# A nanobody against a DUF3447 domain from Trichomonas vaginalis

The target is a DUF3447 domain-containing protein from Trichomonas vaginalis, possibly represented by just one domain. Its site is mostly helical, with an acidic patch, a cluster of aromatic side chains and a basic edge.

Target sequence: MSECLKIQEPDYDCMEYAIISHNIDFVTFLMNVYNIEIDLFYCGWFNNLESFLVYFDQTNDINKCFVDSAMFDTPSLLEYFLSHGANINEKDNNGRTALHIAVKIII

Starting nanobody: EVQLVESGGGVVQPGGSLRLSCVASRIIIRRTPMAWYRQTPGNQRDWLATIFSRDFADYADSVKGRFTVSRDNAKNTVYLQMNSLRPEDTALYYCRDEYDGYWGQGTLVTVSS

The two are predicted to dock like this:
């Protein structure tokens, strides 16, 4: 983590590391100071719900967050997004809906 | 057009080793999560390993300790080192770009005496 700040401006690799390590202070620092976007794929893979919710708070992207939240195995989160207008048929970059992701179907 | 080309498959005895390669073109793998999967006839493709930026890797329990994923960014190539191979490792092995969902054509590994 400190290696990312020693010599050079941080980049997307630093954000990825921050998410993997669950270092929310570093995630928010990278986002707020350097405008580096939180990567939702990493949030889902490494079960970093806290960083995911920071992304949602900043972007309010109901549909993207609905689909990507399916990685967290948390039905109440999916229900939250649906109740707030998410499109149940929204697809990620791989063409998967939230249902595909929740049951781990590979397309 | 993105292409992923696996190679290095073959026939090996139980307990043996193989190293698979996946050469990518039209994408830069340095920033892309790259994965290995395998498939037996009539079954879904099973996830084995994913390598992330800075060479952090994650593994399925069935192969942890026996398989190692790595990459060479200069060659735009991902590797799967397979050790202590067993007959149940016999499958068609694929690499995949996990961001955009591109698949290679696969390379066959057969483990038999």

Nothing here is measured: all structures and effects come from computational prediction. Residues are numbered sequentially along each chain, not by an antibody scheme. Edited residues belong to the binder, and the partners they touch belong to the target. Each round modifies the best design so far, called the parent.

## Round 1

F52N/R54N/F56H alters CDR2. Phe52 lies against Phe41, Tyr42, Trp45 and Phe46, Arg54 against Asp13 and Tyr17, and Phe56 against Ile20 and Phe46. The predicted binding verdict is much worse. No reliable pose emerges, plausibly because two polar replacements cover the hydrophobic surface poorly.

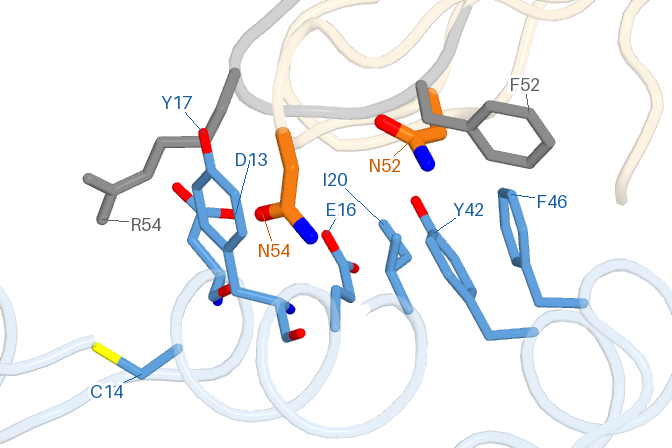
F52N and R54N overlaid on the parent's pose near Asp13, Tyr17, Tyr42 and Phe46, with old side chains gray, new ones orange and target residues blue. These views use one predicted model apiece and draw its polar contacts as dashes; some don't hold up in repeat predictions, and the text doesn't count them.

## Round 2

Here F52H/E98Q/D100F/G101Y is examined. Phe52 meets the aromatic cluster. In CDR3, Glu98 touches Phe41, Glu98 and Gly101 make backbone hydrogen bonds to Asn94, and Asp100 grazes it. Predicted binding is greatly diminished. The pose becomes uncertain, and no single edit can be blamed.

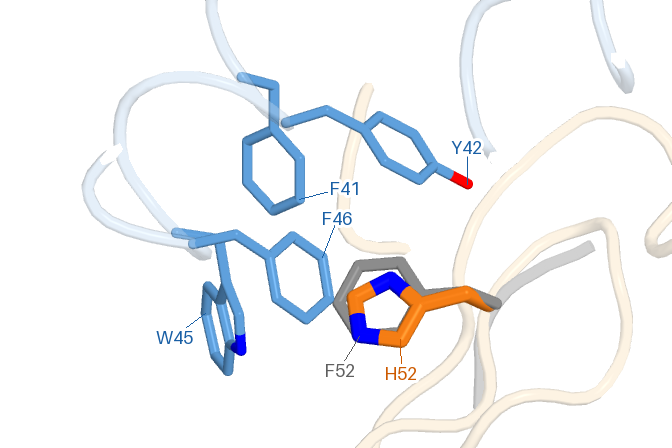
F52H overlaid on the parent's pose beside Phe41, Tyr42, Trp45 and Phe46.

## Round 3

F52Y/R54Q/F56L/G101Q replaces the three CDR2 residues covering the aromatic cluster, Asp13, Tyr17 and Ile20, plus the glycine bonded to Asn94. The change is predicted to destabilize binding. Although position 52 stays aromatic, there is no dependable pose to explain the loss.

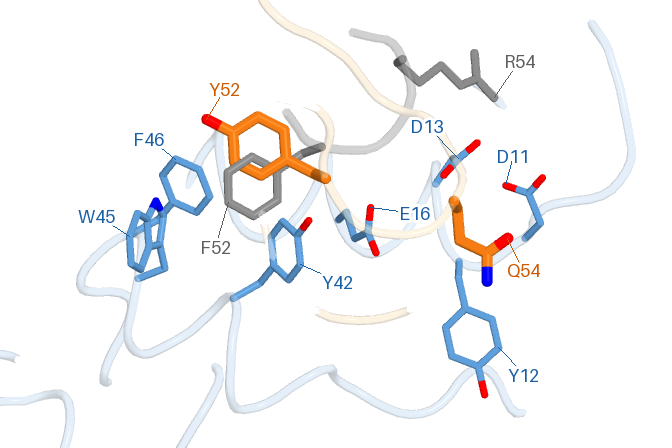
F52Y and R54Q with Asp13, Glu16, Tyr42, Trp45 and Phe46.

## Round 4

In F56I/Y99R/D100N, the outgoing Phe56 touches Ile20 and Phe46, Tyr99 hydrogen-bonds to Asp39 and rests on Phe41, and Asp100 brushes Asn94. The predicted verdict is improved binding, and this variant becomes the parent.

Ile56 keeps both partners and adds Tyr17, Arg99 forms salt bridges with Glu16 and Asp39, and Asn100 remains peripheral. The binder's Arg30 and Ser53 gain hydrogen bonds to Tyr12 and Tyr42, respectively. Adding a positive charge and removing a negative one probably suits the acidic patch, though the edits are not separated.

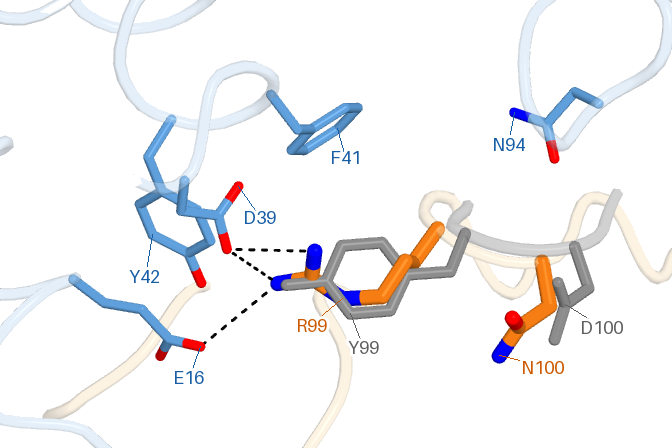
Y99R and D100N with Glu16, Asp39, Phe41, Tyr42 and Asn94.

## Round 5

Next comes T32N/F52V/S53M/R54Q. Thr32 in CDR1 has no stable partner, Phe52 covers the aromatic cluster, Ser53 hydrogen-bonds to Glu16 and Tyr42, and Arg54 pairs with Asp13. Predicted binding is enhanced, and all four edits carry forward.

Val52 retains Tyr42 and Phe46, while Met53 stretches across Asp13, Glu16, Tyr17 and Tyr42. Asn32 and Gln54 make only glancing contact. The binder's Arg31 gains a backbone hydrogen bond to Tyr42, and its Asp55 bonds to Tyr17, while framework contacts with Trp45 and Ile106 disappear. A smaller residue at 52 beside a longer one at 53 may let the loops settle more snugly.

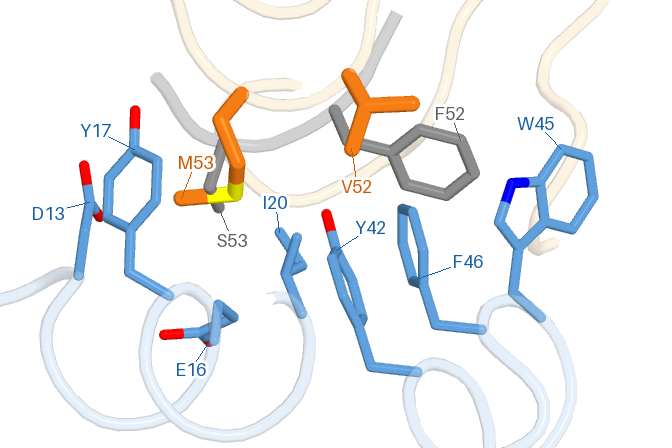
S53M and F52V with Asp13, Glu16, Tyr17, Tyr42 and Phe46.

## Round 6

N100G removes a side chain that only skims Asn94. The edit is predicted to be roughly neutral for binding, so the parent stays. Gly100 lightly touches Asn94 and the target's Arg96, to which the binder's Arg99 gains a backbone hydrogen bond. The asparagine side chain apparently contributes little here.

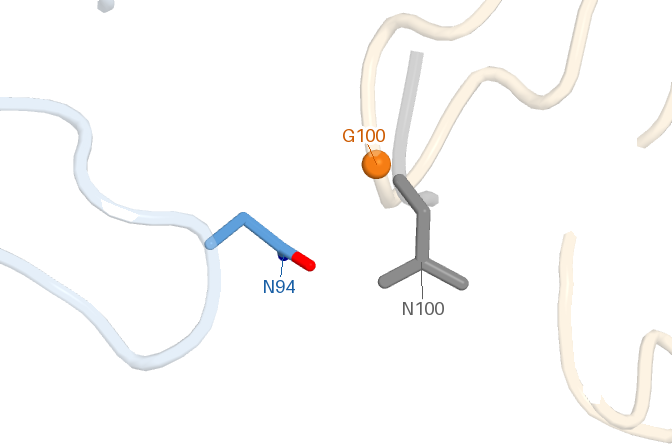
N100G beside Asn94.

## Round 7

P33F/I56T/R96S changes Pro33, which rests on Phe41 and Trp45, Ile56, which contacts Tyr17 and Ile20, and the binder's Arg96, which lies near the like-charged Lys104. The predicted verdict is far weaker binding, with no trustworthy pose. Crowding at 33 or lost hydrophobic contact at 56 could outweigh any relief of repulsion.

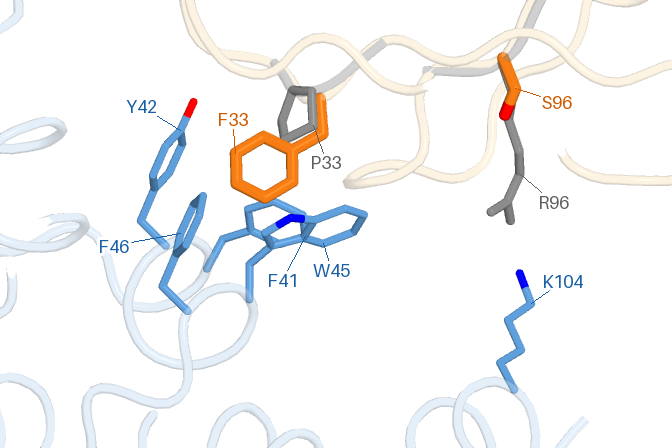
P33F and R96S overlaid on the parent's pose near Phe41, Trp45 and Lys104.

## Round 8

Here V52Y/M53S/G101D is examined. Val52 touches Tyr42 and Phe46, Met53 spans Asp13, Glu16, Tyr17 and Tyr42, and Gly101 now lacks a regular partner. Predicted binding is diminished.

Tyr52 adds a hydrogen bond to Trp45, and Asp101 forms salt bridges with the target's Arg96 and Lys104. However, Ser53 holds only Glu16, and the binder's Asp55 and Pro33 lose Tyr17 and Trp45, respectively. The new polar bonds seem not to repay the lost packing.

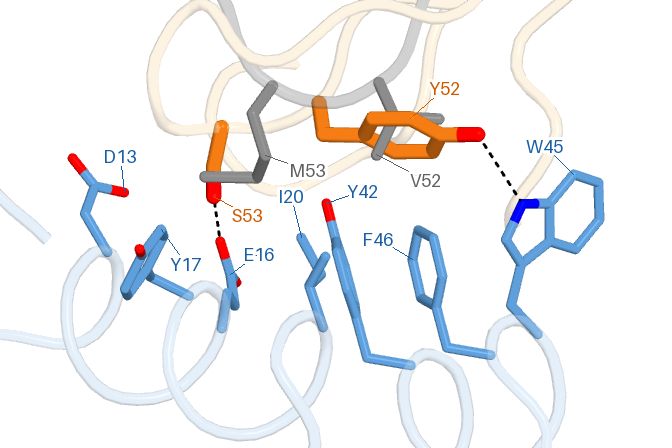
V52Y and M53S with Glu16, Tyr17, Tyr42, Trp45 and Phe46.

## Round 9

M53F puts a ring in place of the methionine lying across Asp13, Glu16, Tyr17 and Tyr42. It is predicted to be strongly destabilizing for binding. Phe53 reaches Ile20 but gives up Asp13 and Tyr42, and the binder's Asp55 again loses Tyr17. A rigid ring probably cannot follow the surface as a flexible chain does.

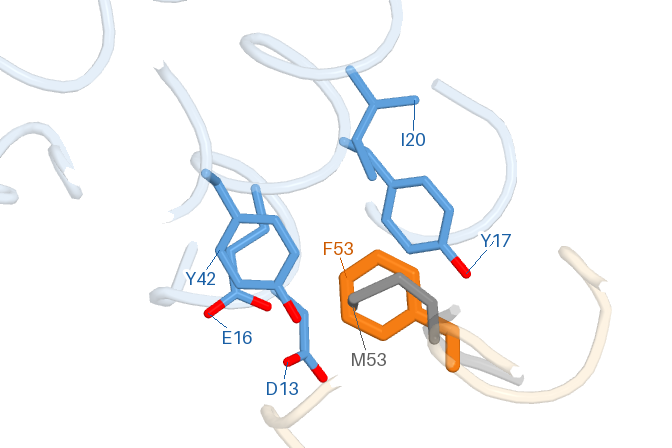
M53F with Asp13, Glu16, Tyr17, Ile20 and Tyr42.

## Round 10

R30H/R31L/T50L/R99Y replaces three salt-bridging arginines: Arg30 pairs with Asp13, Arg31 with Glu16 and Asp39, and Arg99 with Asp39. Thr50 only grazes Trp45. The predicted binding verdict is much worse. The pose is unresolved, as might be expected when the acidic patch loses so many partners.

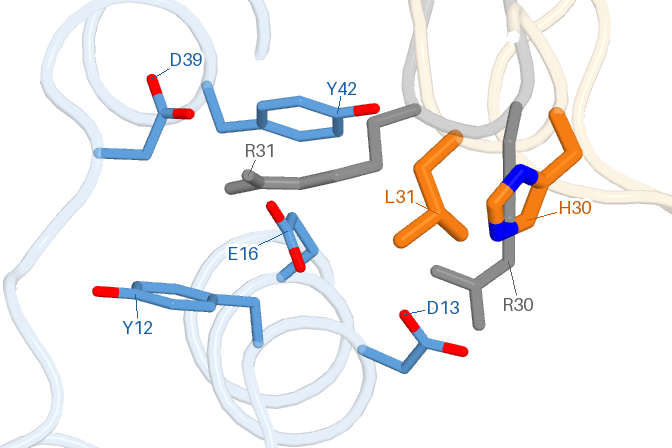
R31L and R30H with Tyr12, Asp13, Glu16, Asp39 and Tyr42.

## Round 11

In P33V/E98V/R99Y/N100T, the original Pro33 and Glu98 touch Trp45, Pro33 and Arg99 touch Phe41, Arg99 bridges to Asp39, and Asn100 skims Asn94. Predicted binding is sharply diminished, and no clear pose results. Losing the charge at 99 is one possible cause among several.

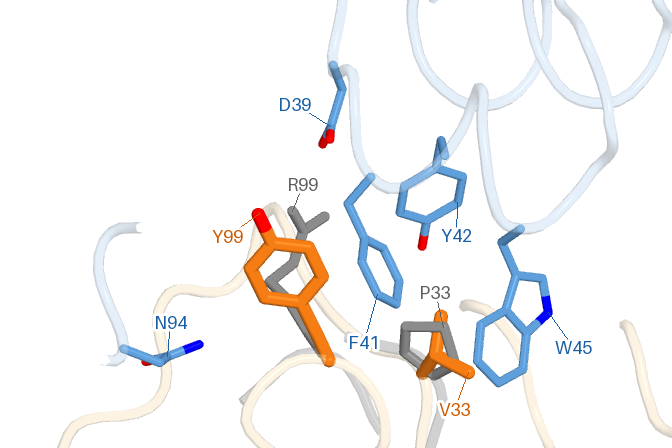
R99Y and P33V overlaid on the parent's pose near Asp39, Phe41, Tyr42 and Trp45.

## Round 12

V52L adds one carbon to the side chain seated against Tyr42 and Phe46. The edit is predicted to destabilize binding severely. Leu52 keeps Phe46 but loses Tyr42, and the binder's Met53 picks up Ile20. Both residues are hydrophobic, so shape is the likely issue: valine's compact branch appears to fit this arrangement of CDR2 better.

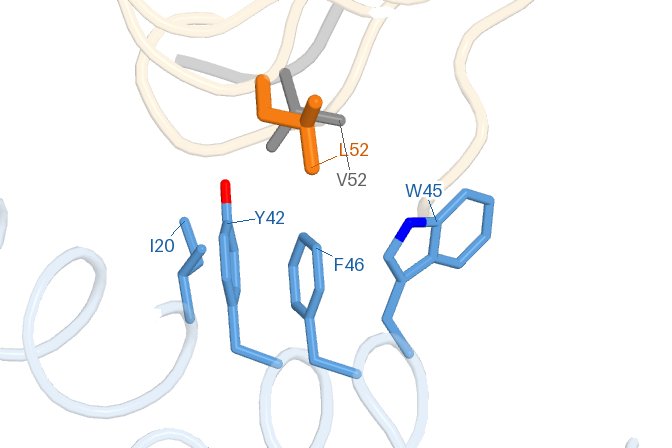
V52L with Ile20, Tyr42, Trp45 and Phe46.

## Round 13

N32Q/M53Y/Q54Y/R99G changes two marginal residues, Asn32 near Tyr42 and Gln54 near Asp13 and Tyr17. It also replaces the broadly packed Met53 and the Asp39 partner Arg99. The predicted verdict is far poorer binding, without a credible pose. A ring at 53 may misfit as in round 9, and glycine cannot supply a salt bridge.

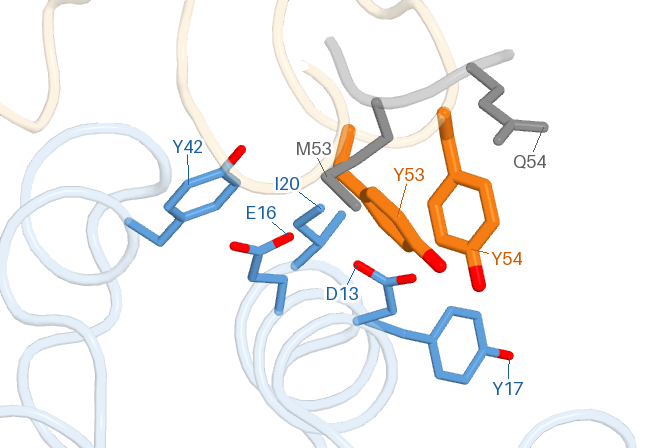
M53Y and Q54Y with Asp13, Glu16, Tyr17, Ile20 and Tyr42.

## Round 14

Here R31V is examined alone. Arg31 forms salt bridges with Glu16 and Asp39, and its backbone bonds to Tyr42. Predicted binding is greatly diminished, and the binder has no well-defined placement. Short, uncharged valine cannot link two carboxylates, which suggests that this arginine anchors CDR1.

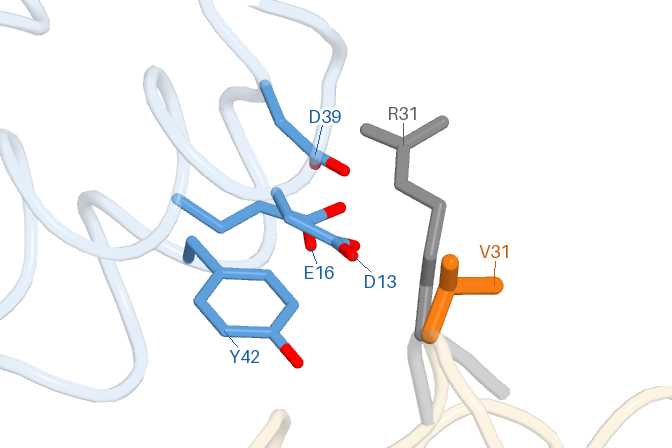
R31V with Asp13, Glu16, Asp39 and Tyr42.

## Round 15

V52P/D55V/R99H alters Val52 on Tyr42 and Phe46, Asp55 with its hydrogen bond to Tyr17, and Arg99 on Asp39, Phe41 and Tyr42. The change is predicted to be strongly destabilizing for binding, and the pose is indeterminate. Proline may distort CDR2, valine lacks the hydrogen-bonding group, and histidine is shorter than arginine and mostly neutral.

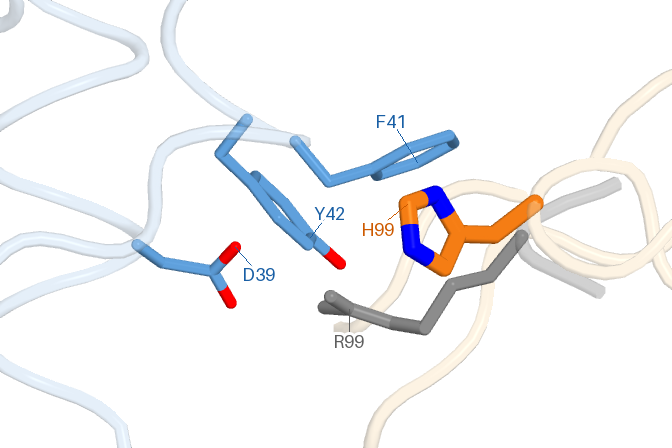
R99H overlaid on the parent's pose near Asp39, Phe41 and Tyr42.

## Round 16

G101W introduces a large side chain where glycine makes no lasting contact. The predicted verdict is greatly improved binding, and the edit is kept.

Trp101 packs against the target's Arg96 and Lys104. The binder's Asn100 now rests on Asn94, and its Arg99 gains a backbone hydrogen bond to the target's Arg96. A broad indole can cover the aliphatic parts of basic side chains and may add cation–π attraction. Tyrosine, glutamine and aspartate appear here only alongside other edits, so their own effects remain unknown.

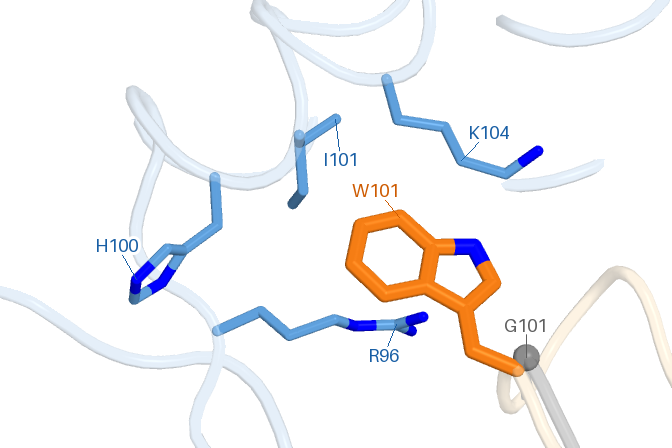
G101W with the target's Arg96, His100, Ile101 and Lys104.

## What the target wants from a binder

The best design combines the edits of rounds 4, 5 and 16. It has a confidently modelled interface and is predicted to bind far better than the starting nanobody.

Final sequence: EVQLVESGGGVVQPGGSLRLSCVASRIIIRRNPMAWYRQTPGNQRDWLATIVMQDIADYADSVKGRFTVSRDNAKNTVYLQMNSLRPEDTALYYCRDERNWYWGQGTLVTVSS

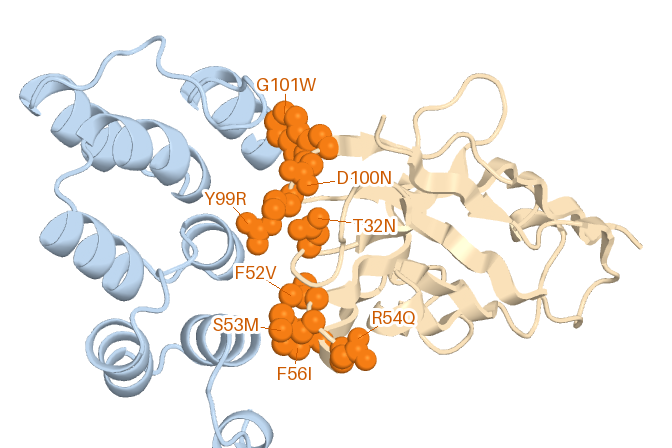
The final complex, with the target pale blue, the binder pale orange and side chains that differ from the start as orange spheres.

The predictions favor arginines at binder positions 30, 31 and 99, facing the target's Asp13, Glu16 and Asp39, with the most direct evidence at 31. Against the aromatic cluster they favor compact side chains, the binder's Pro33 and Val52. Flexible Met53 reaches from the target's Asp13 to its Tyr42, while binder Asp55 and Ile56 hold the target's Tyr17. At the basic edge, they favor tryptophan at 101 over an empty glycine position. The side chain at 100 appears to matter little, at least beside Gly101.

They disfavor stripping positive charge from opposite the acidic patch, enlarging Val52 even to leucine, and replacing Met53 with a ring. In these models, added hydrogen bonds or salt bridges offer no assured gain when the CDR2 packing is disturbed.